# Refining an antibody against a plant HMA domain

The antibody Fv studied here covers a loop of a flowering-plant HMA domain-containing protein, along with a neighboring lysine-rich helix, a pair of glutamines and an arginine-rich tail.

Target: MADMQIVLSGRKIEAQYVEMKVPLYSYGCEKKIKKALLHLKGIHSVQVDYHQQKVTVWGICNREDVLAAVRKKRRAARF

Starting antibody: VH: QVQLVQSGAEVKKPGSSVKVSCKASGYTFADYYLHWVRQAPGQGLEWIGWIRAKYGMIEYNEKFKGKATITADESTNTAYMELSSLRSEDTAVYYCARQEGDEFFAYWGQGTLVTVSS VL: DIQMTQSPSTLSASVGDRVTITCRSSQSLTDDDGDDDLEWYQQKPGKAPKLLIYKASNLNSGVPARFSGSGSGTEFTLTISSLQPDDFATYYCFQFYNDDLTFGQGTKVEVK

Co-folded model of the target and the binder:
């Protein structure tokens, strides 16, 4: 997994790979989940796997903020 | 052949609890959403919640949070629903149902009548 | 919460009649792929419900062709083109657009 780093005020802010288990009731859920993540800054990629009920996010982000954004659409989402 | 076989009817007193079982055969139940749905006498259908056991995910209808507890035992291919602090308005037929893709309730158990009376 | 309202609540009909049942949602059920997150179920007394229609208009396998579903967004219709004796039952719409999975209150189709 590639690390993306930005130095700000002498501190490094690193990219994170965030994997979540997410209720995906239908194939149409992909766009709904991606829309839930649009407001987060620093997201580089979002992968939605319907068959594994998994959403994977890569970018400069806070993992708790990512989960909270998904939970607005799917309350049972978890790491 | 997919089958969902539920435990038998129960007669309970107010304030007690009941645990209904739903045993799956013909498939691995943990690989699918398993729903609980109830129907009070002469009333419509109400969704209670689901379990996606493989991923440890559970969701409840807000109305039933604190009333219903959904669990699973993967070793026996069985889901359970426990109802606590029973009241007369909890009298209903309780169904389990398996989701198949976009068909939310593709397979149904036979239903379990829970009667709450003094 | 999405509220689901069926009309009529009860319908008296004769064999051979065209029967139309309406389901309205308080908000659009159309997902981002353009599919409607709505299903229709049939239930007979003492039995579990049976799926008739998925994604608003797709006939489930083994369901007679006299059943059809139509509509989009906030208004949906189940039609039975020529009512048969086996069709006297209660019909429910069901939405899964959000986490608060919801049935309509039901429409009972009974013999006139």

Heavy- and light-chain residues carry the prefixes H: and L:, target residues have none, and numbering runs sequentially along each chain. Every structure and effect on binding is a computational prediction, not a measurement. Each mutant is built on and compared with the current lead, initially the starting antibody.

## Mutant 1

Replacing M to L at position H:57 and D to E at L:99 has a positive predicted effect, and both carry forward. The longer glutamate gives up a hydrogen bond to Y25 but forms a salt bridge with R75. Leucine keeps only P23 from methionine's broader footprint. Better charge pairing may explain the gain, though neither replacement is tested alone.

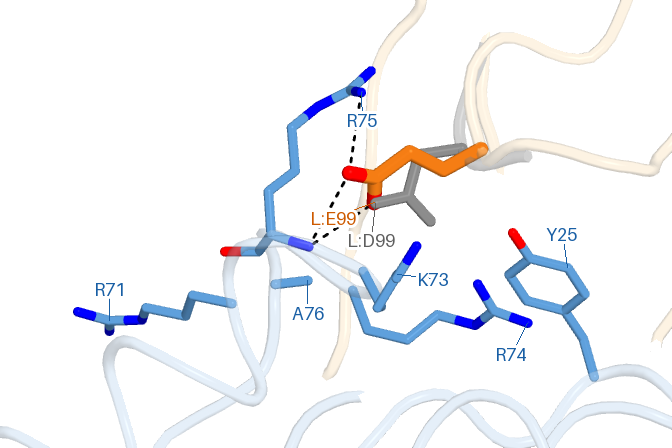
D to E at L:99 near Y25, R74 and R75, with the old side chain gray, the new orange and target residues blue. These views use one predicted model apiece and draw its polar contacts as dashes; the text follows the consensus of the predictions, so the two can differ.

## Mutant 2

With Y to F at position H:55, D to S at L:31 and F to P at L:96, this mutant is expected to be a weaker binder. Removing the H:55 hydroxyl costs a hydrogen bond to the H51 backbone, and proline loses the ring's contact with S26. L:31 stays peripheral.

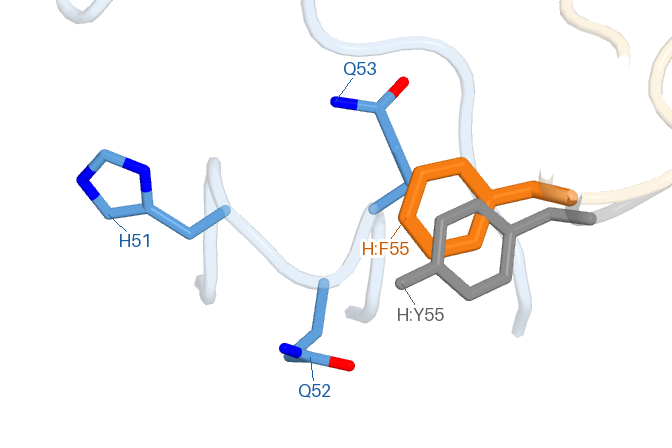
Y to F at H:55, beside H51, Q52 and Q53.

## Mutant 3

Y to F at position H:55 returns, with G to D at H:56 and L to F at L:101. The predicted effect is positive, making this the current lead. H:D56 adds a salt bridge to R78, and L:F101 rests against Y25, which leucine does not steadily reach. These additions plausibly outweigh the lost bond from H:55 to H51.

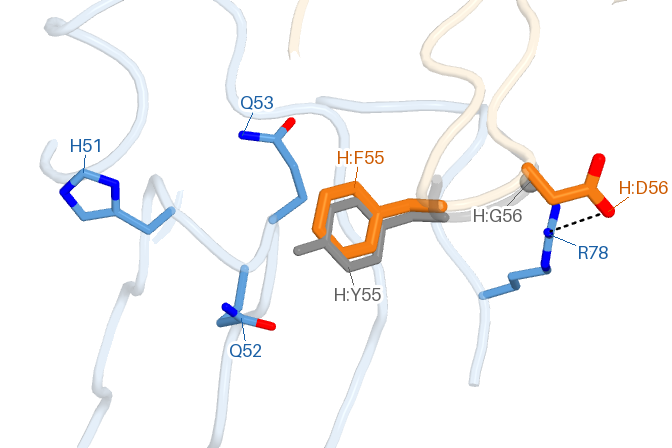
Y to F at H:55 and G to D at H:56, with H51, Q52, Q53 and R78.

## Mutant 4

For F to L at position H:29, F to P at H:104 and D to Y at L:37, the predicted effect is strongly negative. Y25 loses its packing against both H:F104 and H:W50, a likely cause. L:Y37 gains a hydrogen bond to the G28 backbone, while H:29 remains off the interface.

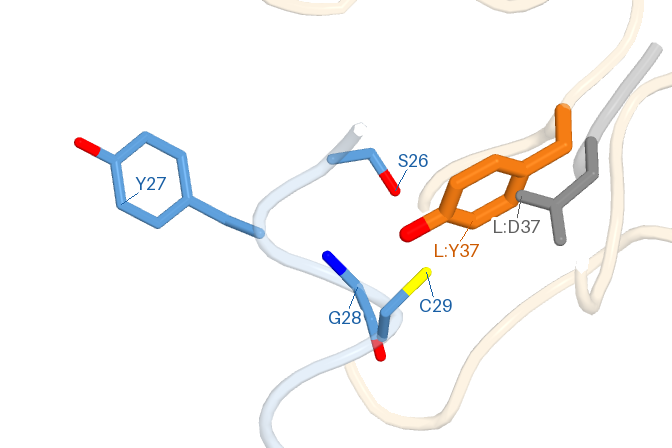
D to Y at L:37, near S26, Y27 and G28.

## Mutant 5

A to G at position L:56 and D to E at L:100 leave predicted binding about unchanged, so the current lead stays. L:56 has no lasting target contact, and either acid at L:100 pairs with R75. Elsewhere, new packing on K21 may offset salt bridges lost by H:D56 and L:E99.

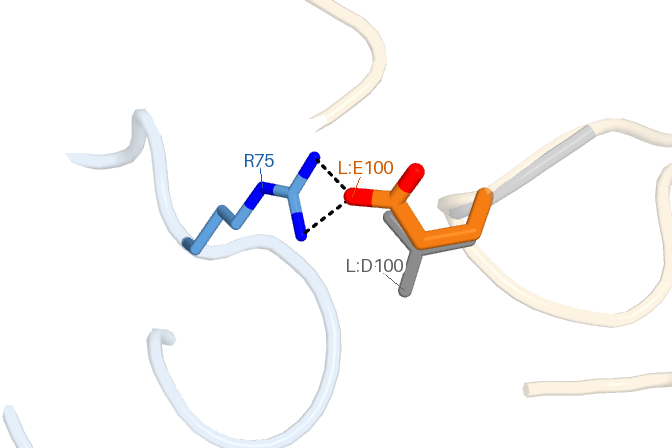
D to E at L:100, beside R75.

## Mutant 6

Combining I to V at position H:58, D to E at H:102 and D to V at L:32 is expected to give a much weaker binder. Valine at L:32 cannot keep the salt bridge with K35. H:E102 reaches S26 and K32 but abandons the Y27 backbone. Either loss could matter, whereas H:58 only grazes the target.

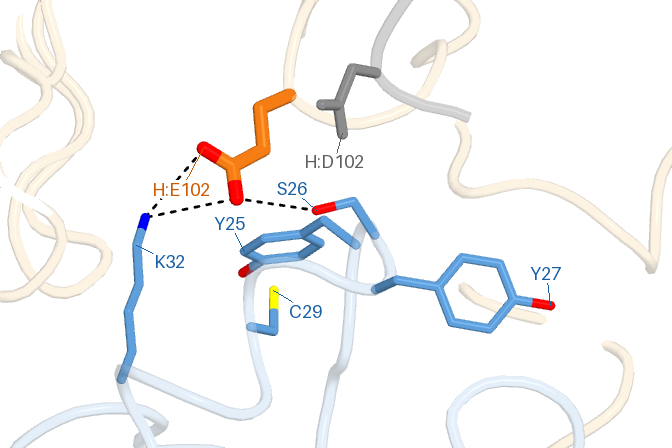
D to E at H:102, with S26, Y27 and K32.

## Mutant 7

F to Y at position H:55 and L to M at H:57 restore starting residues, alongside E to S at L:99. The predicted effect is strongly negative. The restored side chains recover contacts, but serine bonds to Y25 and the K73 backbone instead of engaging R74 and R75. H:D56 and L:D100 also lose their salt bridges, suggesting that extra packing cannot replace charge pairing here.

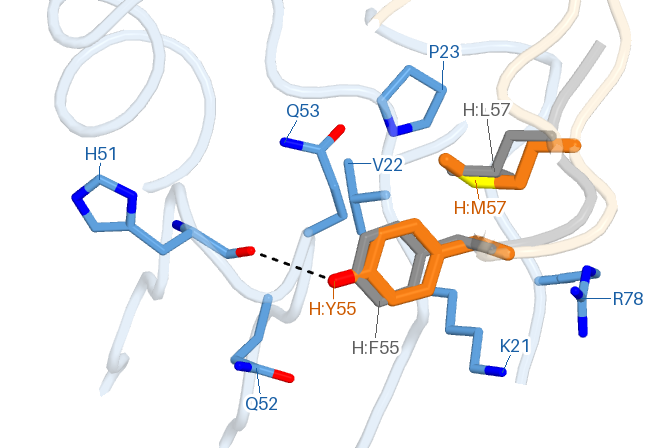
F to Y at H:55 and L to M at H:57, near K21, P23, H51 and Q53.

## Mutant 8

E to N at position H:59 and F to Y at L:101 together have a large negative predicted effect. Neutral asparagine reduces a salt bridge with R75 to a hydrogen bond, and L:Y101 hydrogen-bonds to Y25 instead of packing against it. At one or both sites, a polar contact seems a poor substitute.

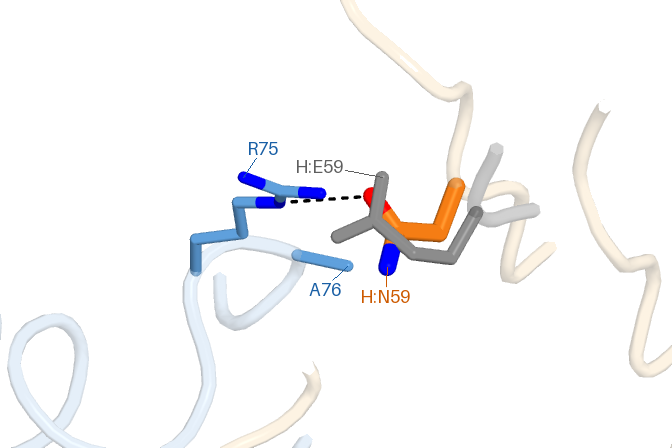
E to N at H:59, beside R75 and A76.

## Mutant 9

The mutant carrying D to N at position L:36 and F to I at L:96 is expected to be a weaker binder. Neither residue at L:36 holds the target. Isoleucine, like proline earlier, loses contact with S26, suggesting that hydrophobicity without the ring's reach is insufficient.

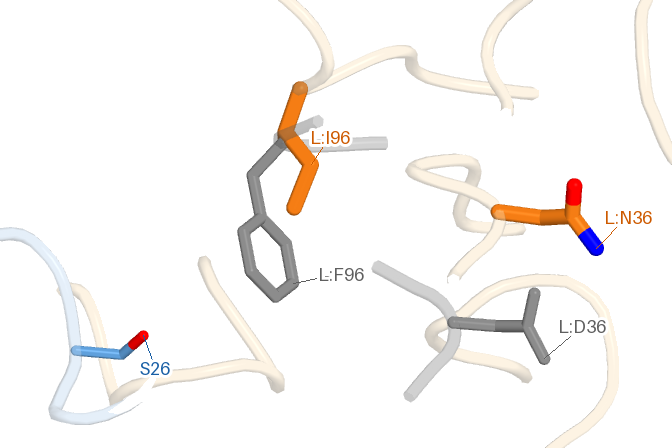
F to I at L:96 and D to N at L:36, with S26.

## Mutant 10

Pairing D to Y at position L:37 with D to E at L:100 gives a negative predicted effect. Tyrosine gains packing against G28 and K32, but this time L:E100 only brushes R75, and H:D56 loses its salt bridge to R78. Gains along the helix apparently fail to repay losses at the tail.

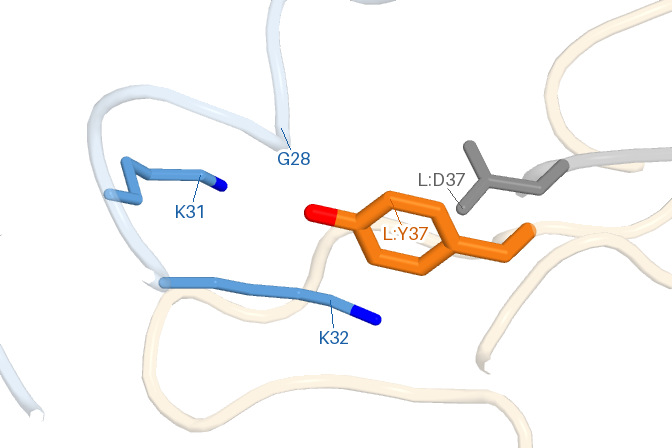
D to Y at L:37, near G28, K31 and K32.

## Mutant 11

With L to I at position H:57 and E to W at L:99, a much weaker binder is expected. The old residues contact P23 and the R74–R75 pair, respectively. Tryptophan adds bulk and removes a charge, but the modelled complex is too uncertain for contacts to explain the result.

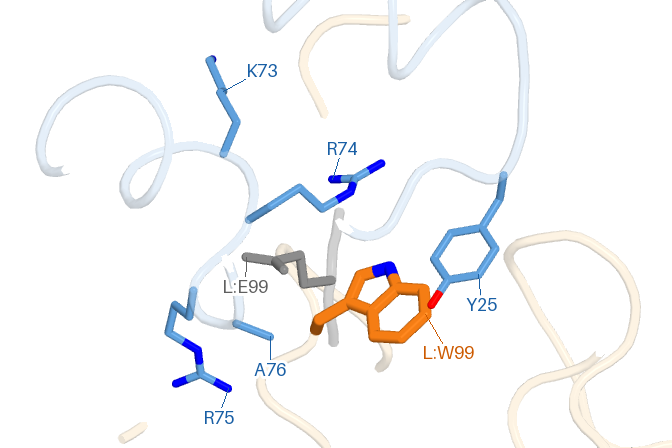
E to W at L:99, with Y25, R74 and R75.

## Mutant 12

The predicted effect of D to Q at position L:32 and F to L at L:96 is strongly negative. Glutamine still hydrogen-bonds to K35 but cannot balance its charge. Leucine loses S26, as the other L:96 replacements do. Both changes may contribute.

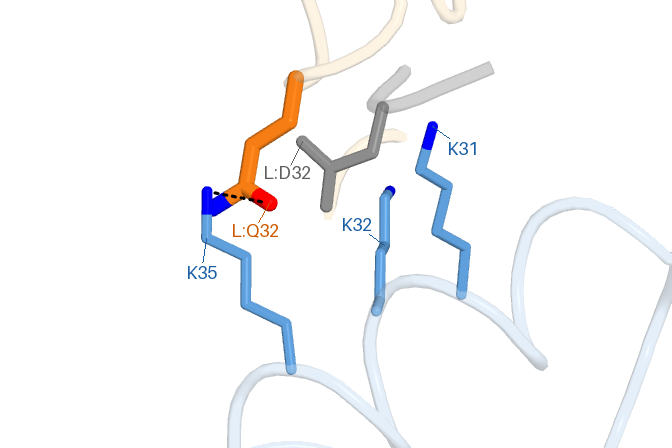
D to Q at L:32, beside K31, K32 and K35.

## Mutant 13

E to W at position H:59 and D to Y at L:32 are expected to yield a far weaker binder. Tryptophan lies against R75 and A76, and tyrosine against K32 and K35, but the acids' salt bridges to R75 and K35 vanish. Charge appears more useful here than added surface.

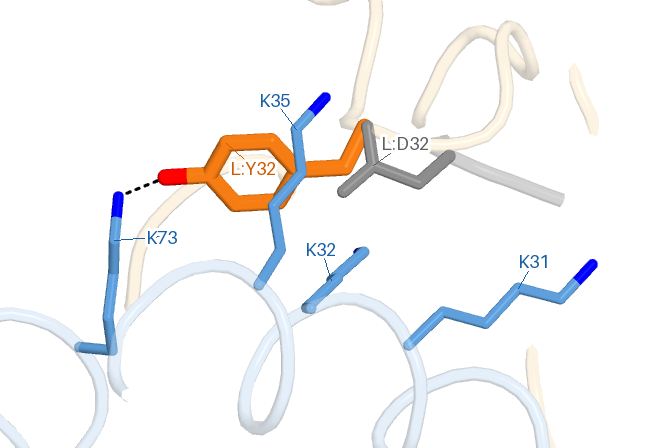
D to Y at L:32, near K31, K32 and K35.

## Mutant 14

With E to D at position H:59 and Y to F at L:97, the mutant is expected to be a stronger binder and becomes the current lead. The shorter acid keeps its salt bridge to R75, and L:97 bonds to K32 through its backbone, needing no hydroxyl. L:E99 trades its R75 salt bridge for a backbone hydrogen bond. H:K65 no longer sits near R75, possibly easing repulsion, though the contacts do not settle the cause.

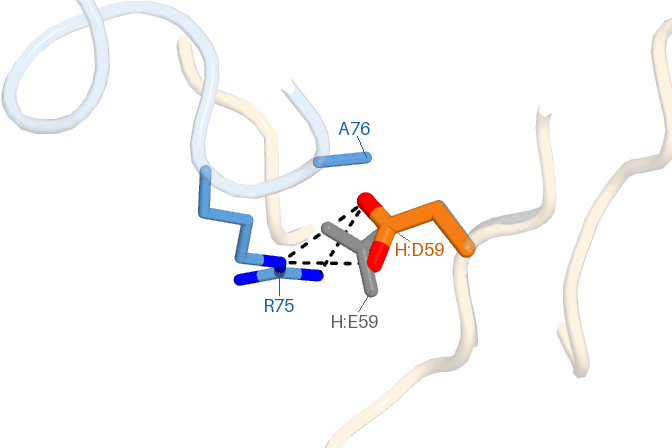
E to D at H:59, beside R75 and A76.

## Mutant 15

I to L at position H:58 and D to E at H:102 have a strongly negative predicted effect. H:58 still only skims A76. Glutamate again exchanges the Y27 backbone bond for a bond to S26 and a salt bridge with K32, while H:Q99 releases the Y25 backbone. A new salt bridge may be a bad bargain if it loosens the grip on this loop.

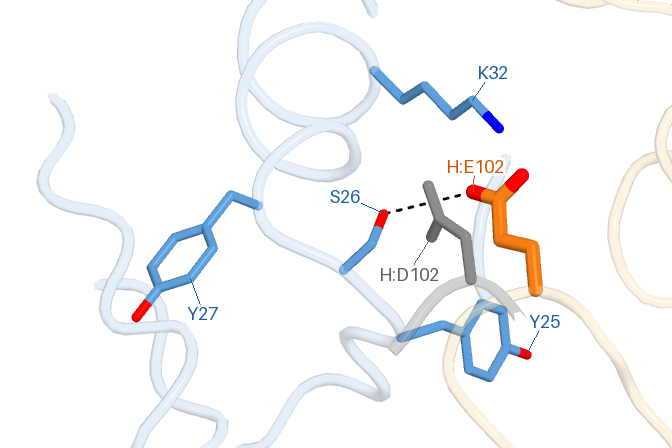
D to E at H:102, with Y25, S26, Y27 and K32.

## Mutant 16

This mutant combines I to L at position H:58, D to A at H:59 and F to Y at H:104, and is expected to be a much weaker binder. H:58 remains marginal and H:Y104 still meets Y25. The likeliest cause is alanine, which forfeits the R75 salt bridge as neighboring H:Y60 loses its backbone bond to that arginine.

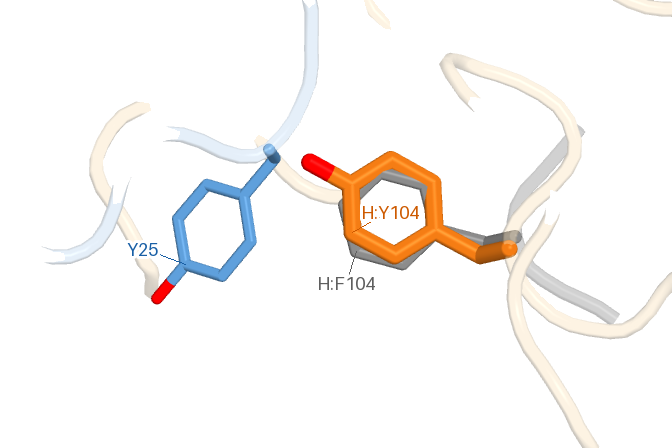
F to Y at H:104, beside Y25.

## Mutant 17

For R to G at position H:52 and D to R at L:100, the predicted effect is sharply negative. Glycine removes a glancing contact with Q53, and arginine puts a positive charge beside R75 in place of a salt bridge. The antibody shifts, plausibly through repulsion, and H:F55 leaves Q52 and Q53.

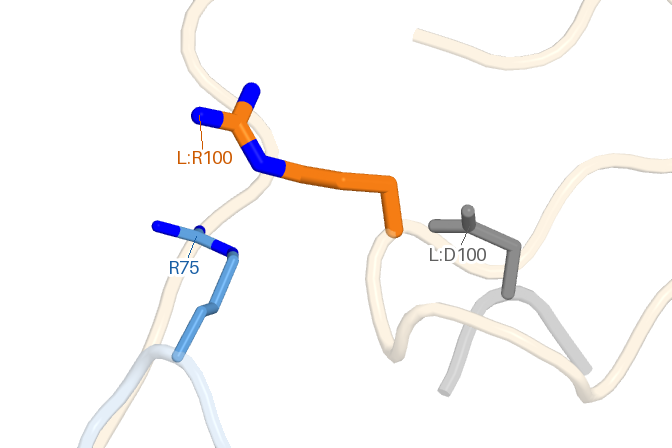
D to R at L:100, beside R75.

## The resulting antibody

Mutant 14, which also carries the replacements from mutants 1 and 3, is the best design. Its interface is confidently modelled, and it is expected to be a much stronger binder than the starting antibody.

Final sequence: VH: QVQLVQSGAEVKKPGSSVKVSCKASGYTFADYYLHWVRQAPGQGLEWIGWIRAKFDLIDYNEKFKGKATITADESTNTAYMELSSLRSEDTAVYYCARQEGDEFFAYWGQGTLVTVSS VL: DIQMTQSPSTLSASVGDRVTITCRSSQSLTDDDGDDDLEWYQQKPGKAPKLLIYKASNLNSGVPARFSGSGSGTEFTLTISSLQPDDFATYYCFQFFNEDFTFGQGTKVEVK

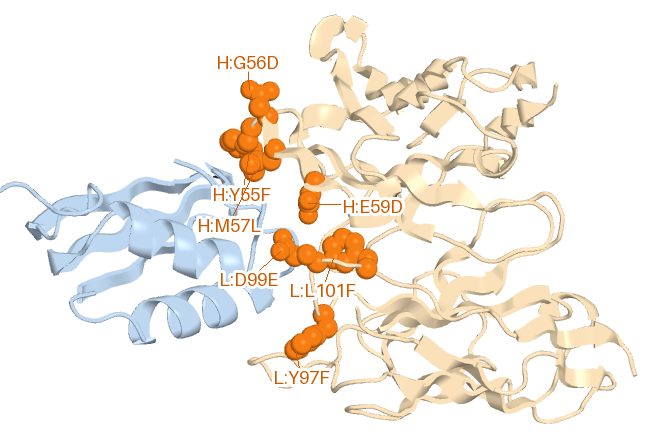
The final complex, with the target pale blue, the antibody pale orange and side chains that differ from the start as orange spheres.

## What this target wants

The predictions favor acids facing the basic patches: H:D59, L:E99 and L:D100 around R75, and L:D32 and L:D33 at K35 and K31. H:D56 sits by R78, although the final model retains only its backbone bond.

On the central loop, they favor aromatic packing, with H:Y33, H:W50, H:F104 and L:F101 around Y25 and L:F96 on S26, plus a short acid at H:102 to hold the Y27 backbone. H:L57 covers P23, and H:F55 covers Q52 and Q53.

Because replacements come in groups, individual preferences remain inferences. Still, the predictions argue against neutralizing or reversing the interface acids, removing the rings at L:96 and H:104, or lengthening H:D102, even when new contacts appear in exchange.